# Exploring a minibinder for a bacterial nitrogen fixation protein

The target is a bacterial nitrogen fixation protein: MPERDMKSMCPSAQPEMTGSRVLGVVEGEAGARVRYLSKPLPVDGKVLNLVTPMRPTEVLRIAADCATTACTNFDGTHCTLVQRITRLLPPVVSTLPACHLRPTCRWWHQEKAEACMRCPQIVTTTVAPASVQREVAEPPHL

The starting binder: PPSLRGPLTKSEMIRFIIILILSPENLLKEEFVEDIKEVIRLMSPETKKDFKRRMKEFGGDDYYEFYKKFFKEKGLYDYFFQ

In silico complex, binder last:
């Protein structure tokens, strides 16, 4: 689509998902934080080659089209991942980060600043997650 | 990245290289330049070779030549491009 809807994008996606772009780079390992890029960068072969041999989501925060009904975190109306993020994780910044994705970001439009204050701590692929990070990652049980 | 002091693990070094390549405006910040120089100066020969390879493959010859010029201006050319 030439224009995206206000809830069309997921800020914690996989590189193969539709509309994928690099949102930022993961700095650090313990207490990792995402450094957001100032402009979107499409995920292409050069980006994927750049990060080898690491998995892309270990070092990149990737945004893509929200998969909605195809996503196990989507309950038919809301992203439950961002609900768990706002419920279970502490804020890690005190001001709203600069973010080029925000106008179309589902997490922003659903949970507003509470999501964005917690977003920089999210690493899509965590090698050895703590128990609270596992609880945040787990989709709801039916 | 603000914390550039002390030894970096292999994965931290790869992340550092990726940040430098994807976000080159961090190289232009005066408060970070000397820390970045020190990390680059202490890189192993194999890590320096990997850094140059990643720069060239990601951005092509024009991007690589930009970084060569930048490193020459910062006094780091002989460490990377001999």
């Amino acid at each position: 689509m030439p224009e995206r809807d206000m809830k069309s994008m997921c800020p914690s996606a996989q590189p193969e998902m539709t509309g994928s772009r690099v949102l930022g780079v993961v700095e650090g390992e313990a207490g990792a934080r995402v450094r957001y890029l100032s402009k979107p960068l499409p995920v292409d072969g050069k980006v994927l080659n750049l990060v080898t041999p690491m998995r892309p989501t270990e070092v990149l925060r990737i945004a893509a089209d929200c998969a909605t009904t195809a996503c196990t975190n989507f309950d038919g109306t809301h992203c439950t991942l961002v609900q768990r993020i706002t419920r279970l994780l502490p804020p890690v910044v005190s001001t709203l980060p600069a973010c080029h994705l925000r106008p179309t970001c589902r997490w922003w439009h659903q949970e507003k600043a509470e999501a964005c204050m917690r977003c920089p701590q999210i690493v899509t692929t965590t090698v050895a997650p703590a128990s609270v990070q596992r609880e945040v990652a787990e989709p709801p049980h039916l | 990245p603000p914390s550039l002091r002390g030894p970096l693990t292999k994965s931290e070094m790869i992340r550092f290289i990726i940040i430098l390549i994807l976000s080159p405006e961090n190289l232009l910040k005066e408060e970070f330049v000397e820390d970045i120089k020190e990390v680059i100066r202490l890189m192993s020969p194999e890590t320096k070779k990997d850094f140059k390879r990643r720069m060239k493959e990601f951005g092509g010859d024009d991007y690589y030549e930009f970084y060569k010029k930048f490193f020459k201006e910062k006094g780091l050319y002989d460490y990377f491009f001999q």

Nothing here was measured experimentally; all structures and binding effects are computational predictions.

## 1. Arg15Leu

The complex bearing Arg15Leu was predicted to be far looser than with the starting binder, our initial reference. Arg15, in the binder's first helix, had hydrogen-bonded to the target's backbone at Val26 and Glu58 and rested against Val59. Leucine's side chain cannot donate hydrogen bonds, which may explain why the mutant could not be placed reliably on the target.

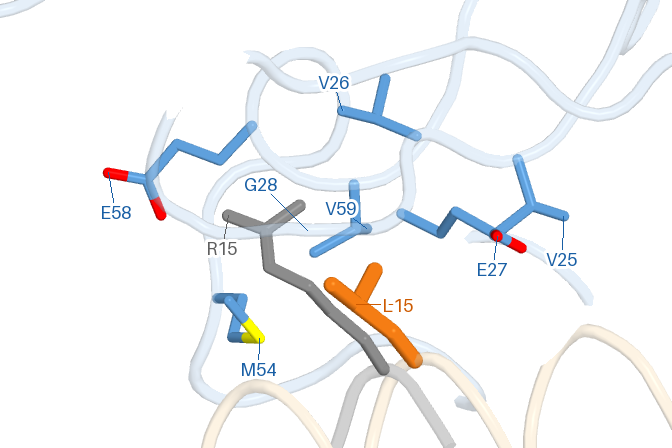
Arg15Leu near target Val26, Glu58 and Val59, with the old side chain gray, the new one orange and target residues blue. The close-ups each come from a single predicted structure, whose polar contacts are dashed; the description keeps to bonds found in a majority of the models.

## 2. Ile18Glu/Asn26Phe/Phe58Leu

With Ile18Glu/Asn26Phe/Phe58Leu, predicted affinity fell sharply. Binder Ile18 had nestled against target Leu50, Val51 and Val59, while Phe58, in the fourth helix, covered target Lys46, Val47 and Leu50. Binder Asn26 had only grazed the target. No dependable binding mode emerged. Putting a charge on a greasy patch at position 18 is a plausible cause, though untested alone.

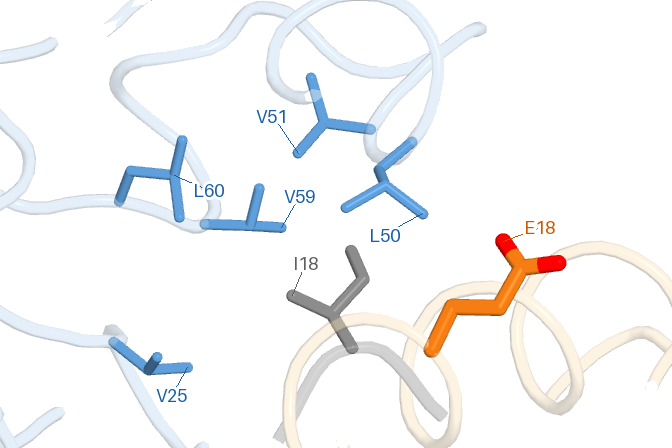
Ile18Glu beside target Leu50, Val51 and Val59.

## 3. Pro2Leu/Ile18Met/Leu22Val

Computed affinity after Pro2Leu/Ile18Met/Leu22Val turned out lower. Binder Met18 kept target Leu50 and Val51, reached Val25 and Leu60, and left Val59. The shorter binder Val22 traded target Val25 and Leu50 for Leu37, while position 2 stayed out of contact. Binder Ser11 also lost its hydrogen bond to target Glu29. Staying hydrophobic was apparently not enough, so shape may matter too.

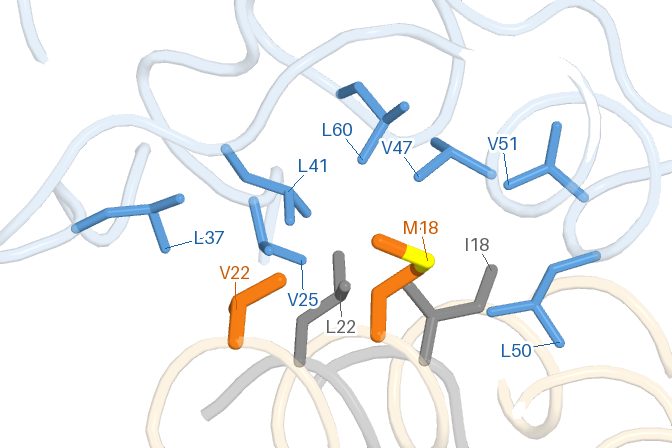
Ile18Met and Leu22Val among target Val25, Leu37, Leu50, Val51 and Leu60.

## 4. Ser23Asp

When Ser23Asp was introduced, the modelled complex was tighter. Ser23, in the loop after the binder's first helix, had made no lasting contact. Aspartate lay against target Leu37 and hydrogen-bonded to both the backbone and side chain of Ser38. A carboxylate is a good acceptor for amide and hydroxyl groups, so it probably anchored this loop. The mutant became the reference.

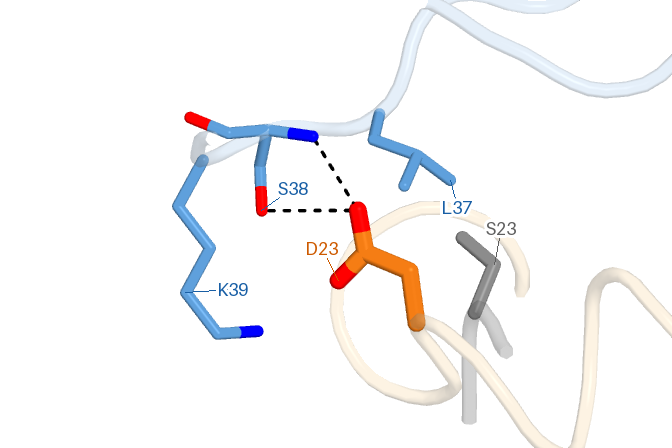
Ser23Asp next to target Leu37 and Ser38.

## 5. Ile14Phe/Glu31Val/Phe32Pro

Carrying Ile14Phe/Glu31Val/Phe32Pro, the binder improved in predicted binding. Binder Ile14 had touched only target Met54, whereas the broader phenylalanine ring also covered Val51 and Val59. In a binder loop previously out of contact, Val31 just brushed target Arg35 and Pro32 stayed clear. Nearby, binder Glu30 gained a salt bridge to that arginine.

Better hydrophobic coverage, a repositioned loop or both could account for the gain. All three substitutions joined Asp23 in the reference.

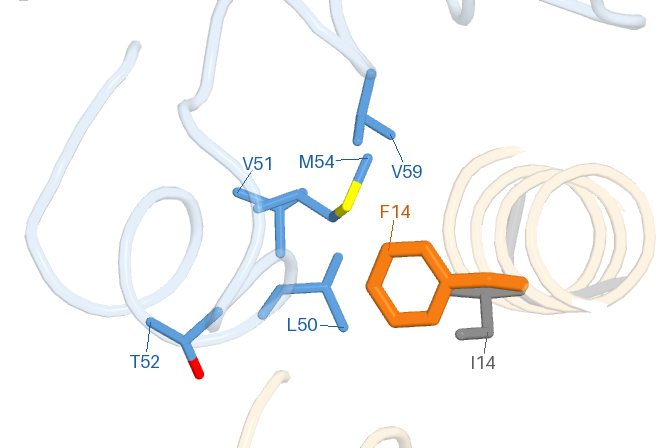
Ile14Phe against target Val51, Met54 and Val59.

## 6. Arg15Glu/Ile21Leu/Glu30Asp

With Arg15Glu/Ile21Leu/Glu30Asp, the modelled complex seemed more loosely bound. In the reference, binder Arg15 hydrogen-bonded to the target's backbone at Gly28 and Glu58. Glutamate kept the Gly28 bond but lost the other, and brought negative charge to an acidic neighborhood. Binder Leu21 still met target Leu50, but Asp30, perhaps too short, lost the salt bridge to target Arg35. The reference stayed.

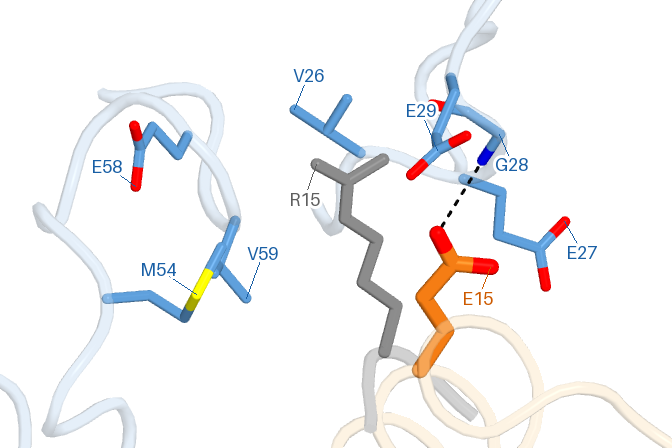
Arg15Glu near target Glu27, Gly28 and Glu58.

## 7. Pro2Leu/Phe14Arg/Asp23Asn

The complex bearing Pro2Leu/Phe14Arg/Asp23Asn was predicted to be much looser than the reference. Binder Arg14 touched target Pro53 and Met54 but abandoned Val51 and Val59, nonpolar residues ill suited to its charge. Binder Asn23 stayed beside target Leu37 without bonding to Ser38, suggesting that a neutral amide is a poor stand-in for the carboxylate. Position 2 again made no steady contact.

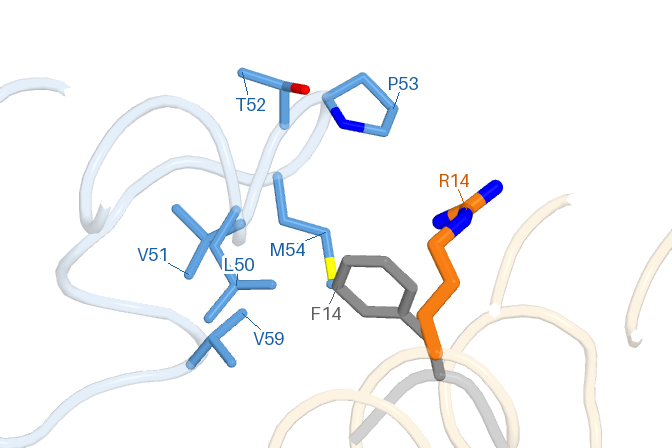
Phe14Arg among target Val51, Pro53, Met54 and Val59.

## 8. Arg15His/Ile21Val/Leu27Val

With Arg15His/Ile21Val/Leu27Val, expected affinity fell. Binder His15 hydrogen-bonded to the target's Val26 backbone and touched Val59, but lacked arginine's bonds to Gly28 and Glu58. Binder Val21 retained target Leu50, while Val27 scarcely reached target Arg35, which leucine had leaned on. Every replacement was smaller, so lost reach may be the common thread.

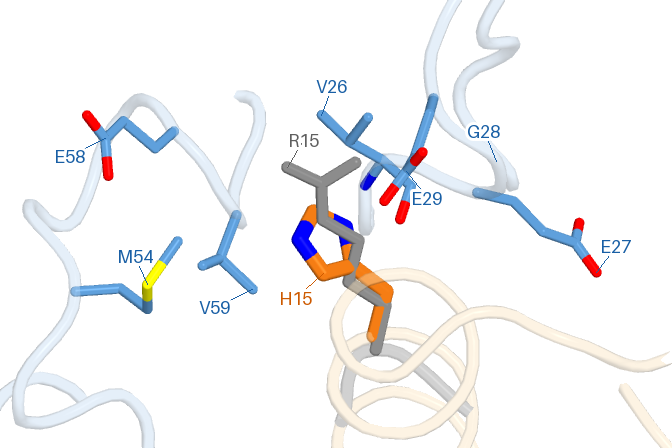
Arg15His beside target Val26, Gly28, Glu58 and Val59.

## 9. Pro2Leu/Glu30Leu/Phe58His

Predicted affinity after Pro2Leu/Glu30Leu/Phe58His came out lower. Binder Phe58 had spanned target Leu41, Lys46, Val47 and Leu50. The more polar histidine let go of Leu41 and Val47, although its backbone gained a hydrogen bond to Lys46. Uncharged binder Leu30 could not keep the salt bridge to target Arg35, and Leu2 remained uninvolved. The new bond apparently did not offset these losses.

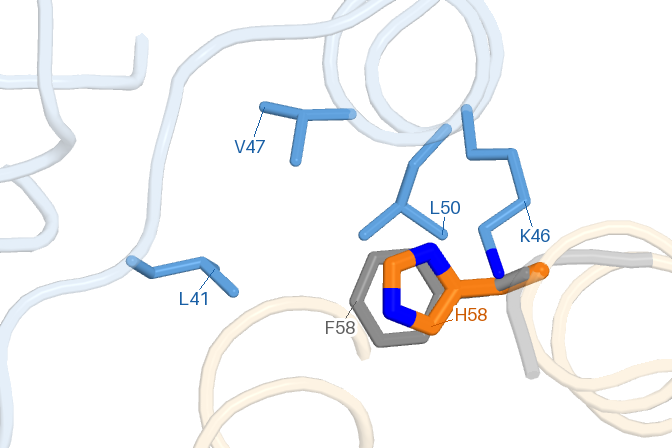
Phe58His among target Leu41, Lys46, Val47 and Leu50.

## 10. Ile21Tyr/Asp23Glu/Asn26Ser

When Ile21Tyr/Asp23Glu/Asn26Ser was introduced, the computed complex was far weaker. Binder Tyr21 still met target Leu50, and Glu23 preserved aspartate's hydrogen bonds to target Ser38. The shorter binder Ser26, however, lost asparagine's bond to the target's Tyr36 backbone and its contact with Ser38. Elsewhere, binder Glu57 stopped bonding to target Asn49. These changes only partly explain so large a drop.

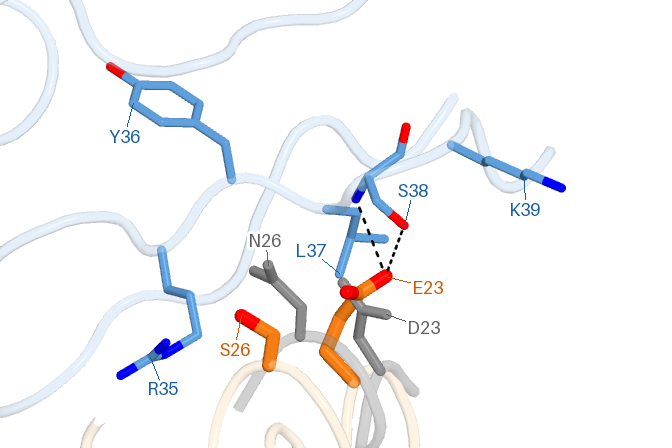
Asp23Glu and Asn26Ser along target Arg35, Tyr36, Leu37 and Ser38.

## 11. Ser11His/Ile18Trp/Ile19Arg

Carrying Ser11His/Ile18Trp/Ile19Arg, the binder was severely impaired in predicted binding. Binder His11 gave up serine's hydrogen bond to target Glu29 and touched Met54 instead. Binder Trp18 bonded to the target's Leu50 backbone and spread onto Met54, but neighboring binder Phe14 lost all its target contacts, which suggests crowding. Binder Arg19 kept isoleucine's partners and formed a salt bridge with target Glu27, at the price of sitting near the positively charged Arg35.

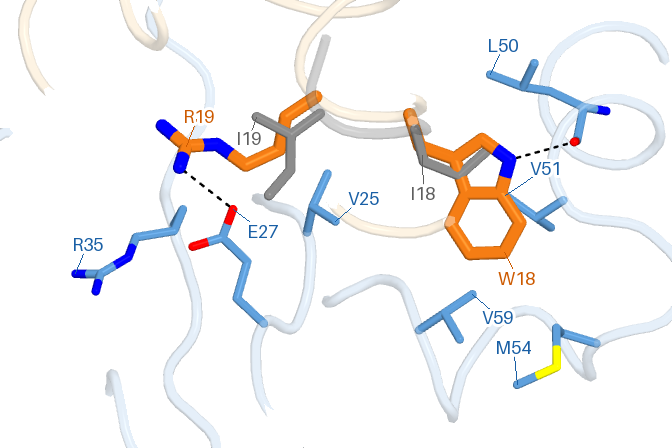
Ile18Trp and Ile19Arg facing target Glu27, Arg35, Leu50 and Met54.

## 12. Asp23Gly/Glu57Ile/Phe58Tyr

With Asp23Gly/Glu57Ile/Phe58Tyr, the predicted complex appeared looser. Lacking a side chain, binder Gly23 lost hold of target Leu37 and Ser38. Binder Ile57 touched target Asn49 but could not replace glutamate's hydrogen bond. Binder Tyr58 retained only target Leu50, perhaps because its hydroxyl sat poorly on the nonpolar surface that phenylalanine had covered.

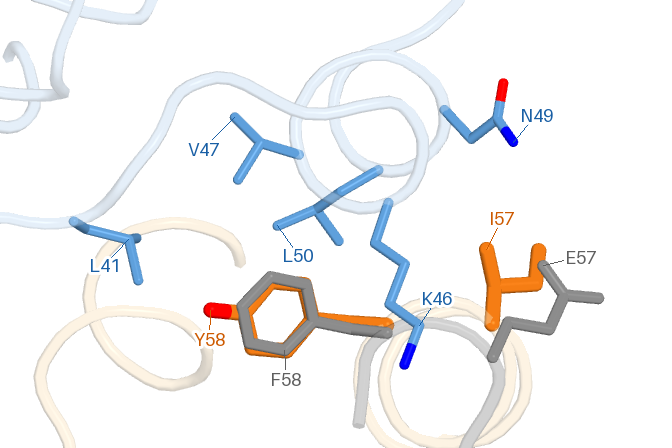
Glu57Ile and Phe58Tyr near target Leu41, Val47, Asn49 and Leu50.

## 13. Glu12Asn/Glu57Tyr/Phe58Ser

The complex bearing Glu12Asn/Glu57Tyr/Phe58Ser was predicted to be far looser. Binder Asn12 removed a like-charge pairing with target Glu29 and hydrogen-bonded to the Gly28 backbone, both seemingly helpful. But binder Tyr57 lost target Asn49, and the small Ser58 reached only Leu50. The fourth helix's weakened grip probably outweighed any benefit at position 12.

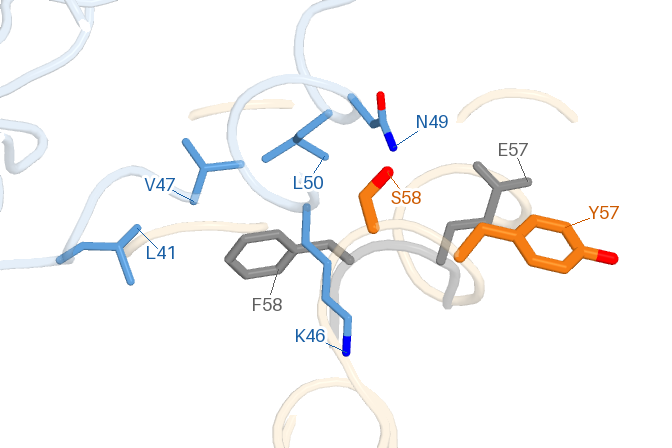
Glu57Tyr and Phe58Ser opposite target Lys46, Val47, Asn49 and Leu50.

## 14. Phe14Trp/Leu22Arg/Asn26Arg

With Phe14Trp/Leu22Arg/Asn26Arg, computed affinity dropped steeply. The mutant had no trustworthy placement, so its contacts are unknown. Binder Leu22 had rested on target Leu41 and Leu50, an unwelcoming spot for a charge, and binder Asn26 had bonded to the target's Tyr36 backbone, close to Arg35. Either arginine might have been disruptive, as might tryptophan's extra bulk at position 14.

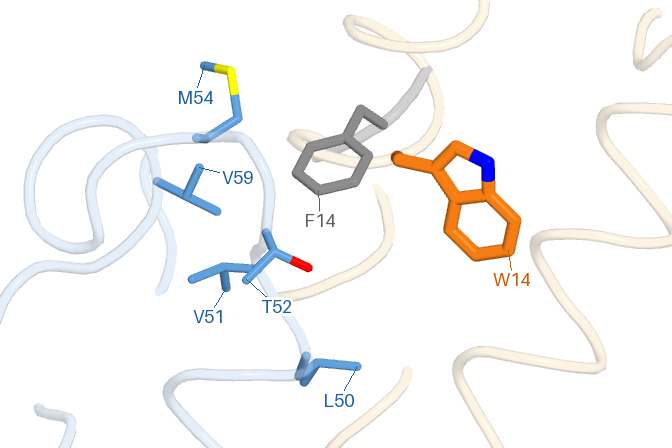
Phe14Trp, with the mutant laid onto the reference pose, near target Val51, Met54 and Val59.

## 15. Leu4Tyr

Predicted affinity after Leu4Tyr was essentially unchanged. Leu4, in the binder's N-terminal loop, had no steady partner, while tyrosine lay against target Glu27 and hydrogen-bonded to it. Meanwhile, binder Asp23 and Asn26 lost their packing against target Leu37 and Ser38, respectively. Gains and losses may have cancelled, and the substitution was not kept.

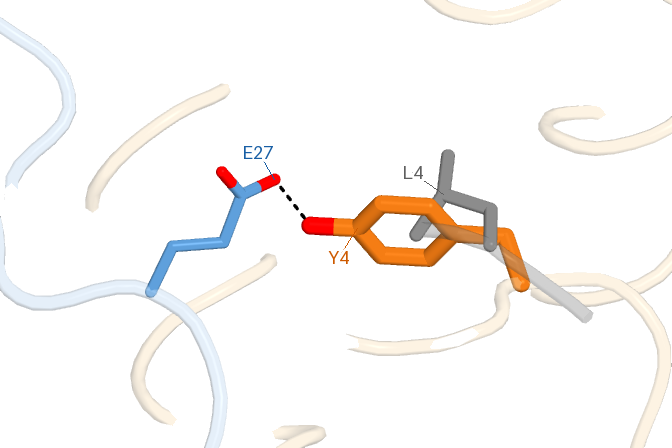
Leu4Tyr beside target Glu27.

## 16. Ile18Val/Glu30Lys/Arg54Tyr

When Ile18Val/Glu30Lys/Arg54Tyr was introduced, the modelled complex was much weaker. The smaller binder Val18 no longer reached target Val51, and Lys30 replaced the partner of target Arg35 with a like charge. Binder Tyr54 touched target Leu50 but lacked arginine's hydrogen bonds to the Leu50 and Thr52 backbone. Alongside, binder Glu57 lost its bond to target Asn49 and Phe58 slipped off Leu50, so the damage was probably shared.

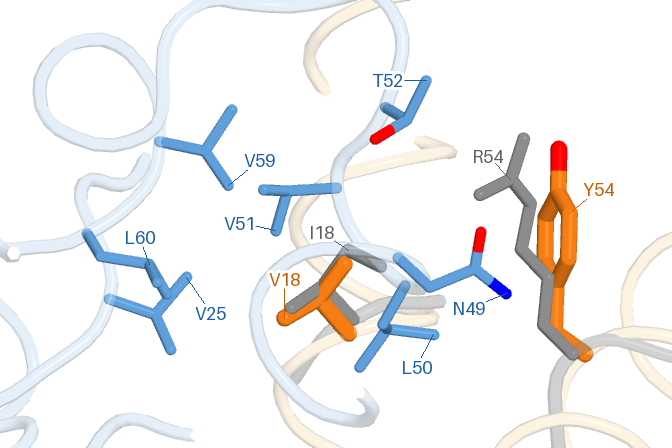
Ile18Val and Arg54Tyr around target Leu50, Val51 and Thr52.

## The best design

Mutant 5, carrying Ile14Phe/Ser23Asp/Glu31Val/Phe32Pro relative to the start, was the best overall. It was predicted to bind far better than the starting binder, with a confidently modelled interface.

Its sequence: PPSLRGPLTKSEMFRFIIILILDPENLLKEVPVEDIKEVIRLMSPETKKDFKRRMKEFGGDDYYEFYKKFFKEKGLYDYFFQ

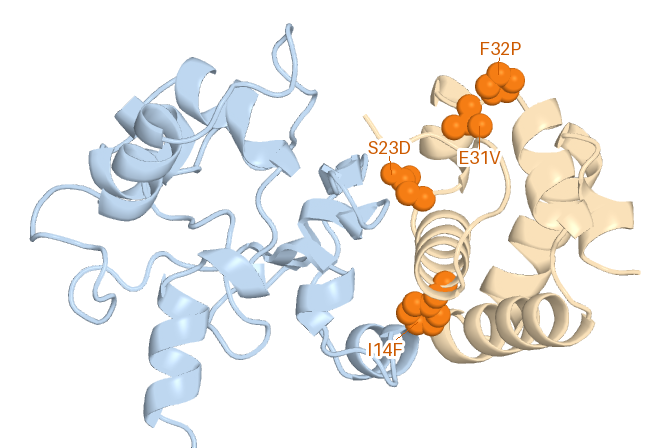
The whole final complex, with the target pale blue, the binder pale orange and side chains that differ from the start as orange spheres.

## What this target wants from a binder

The predictions favor well-fitted nonpolar side chains over the target's hydrophobic surface around Leu50, Val51 and Val59. Binder Phe14, Ile18, Ile21, Leu22 and Phe58 covered this area, with Ile19 against target Val25, Glu27 and Arg35, and Leu27 also against Arg35.

Around that core, they favor polar side chains with the right reach. Binder Arg15 and Arg54 donated hydrogen bonds to the target's backbone, and Asp23 offered a carboxylate to target Ser38. Binder Ser11, Asn26 and Glu57 bonded to target Glu29, Tyr36 and Asn49, respectively, while Glu30 paired with target Arg35.

The predictions argue against charges on the hydrophobic patch, resizing binder position 18, making position 58 smaller or more polar, and giving up Arg15 or the acids at 23 and 30. Most of these lessons come from combined substitutions, so the best-isolated evidence supports arginine at 15 and aspartate at 23.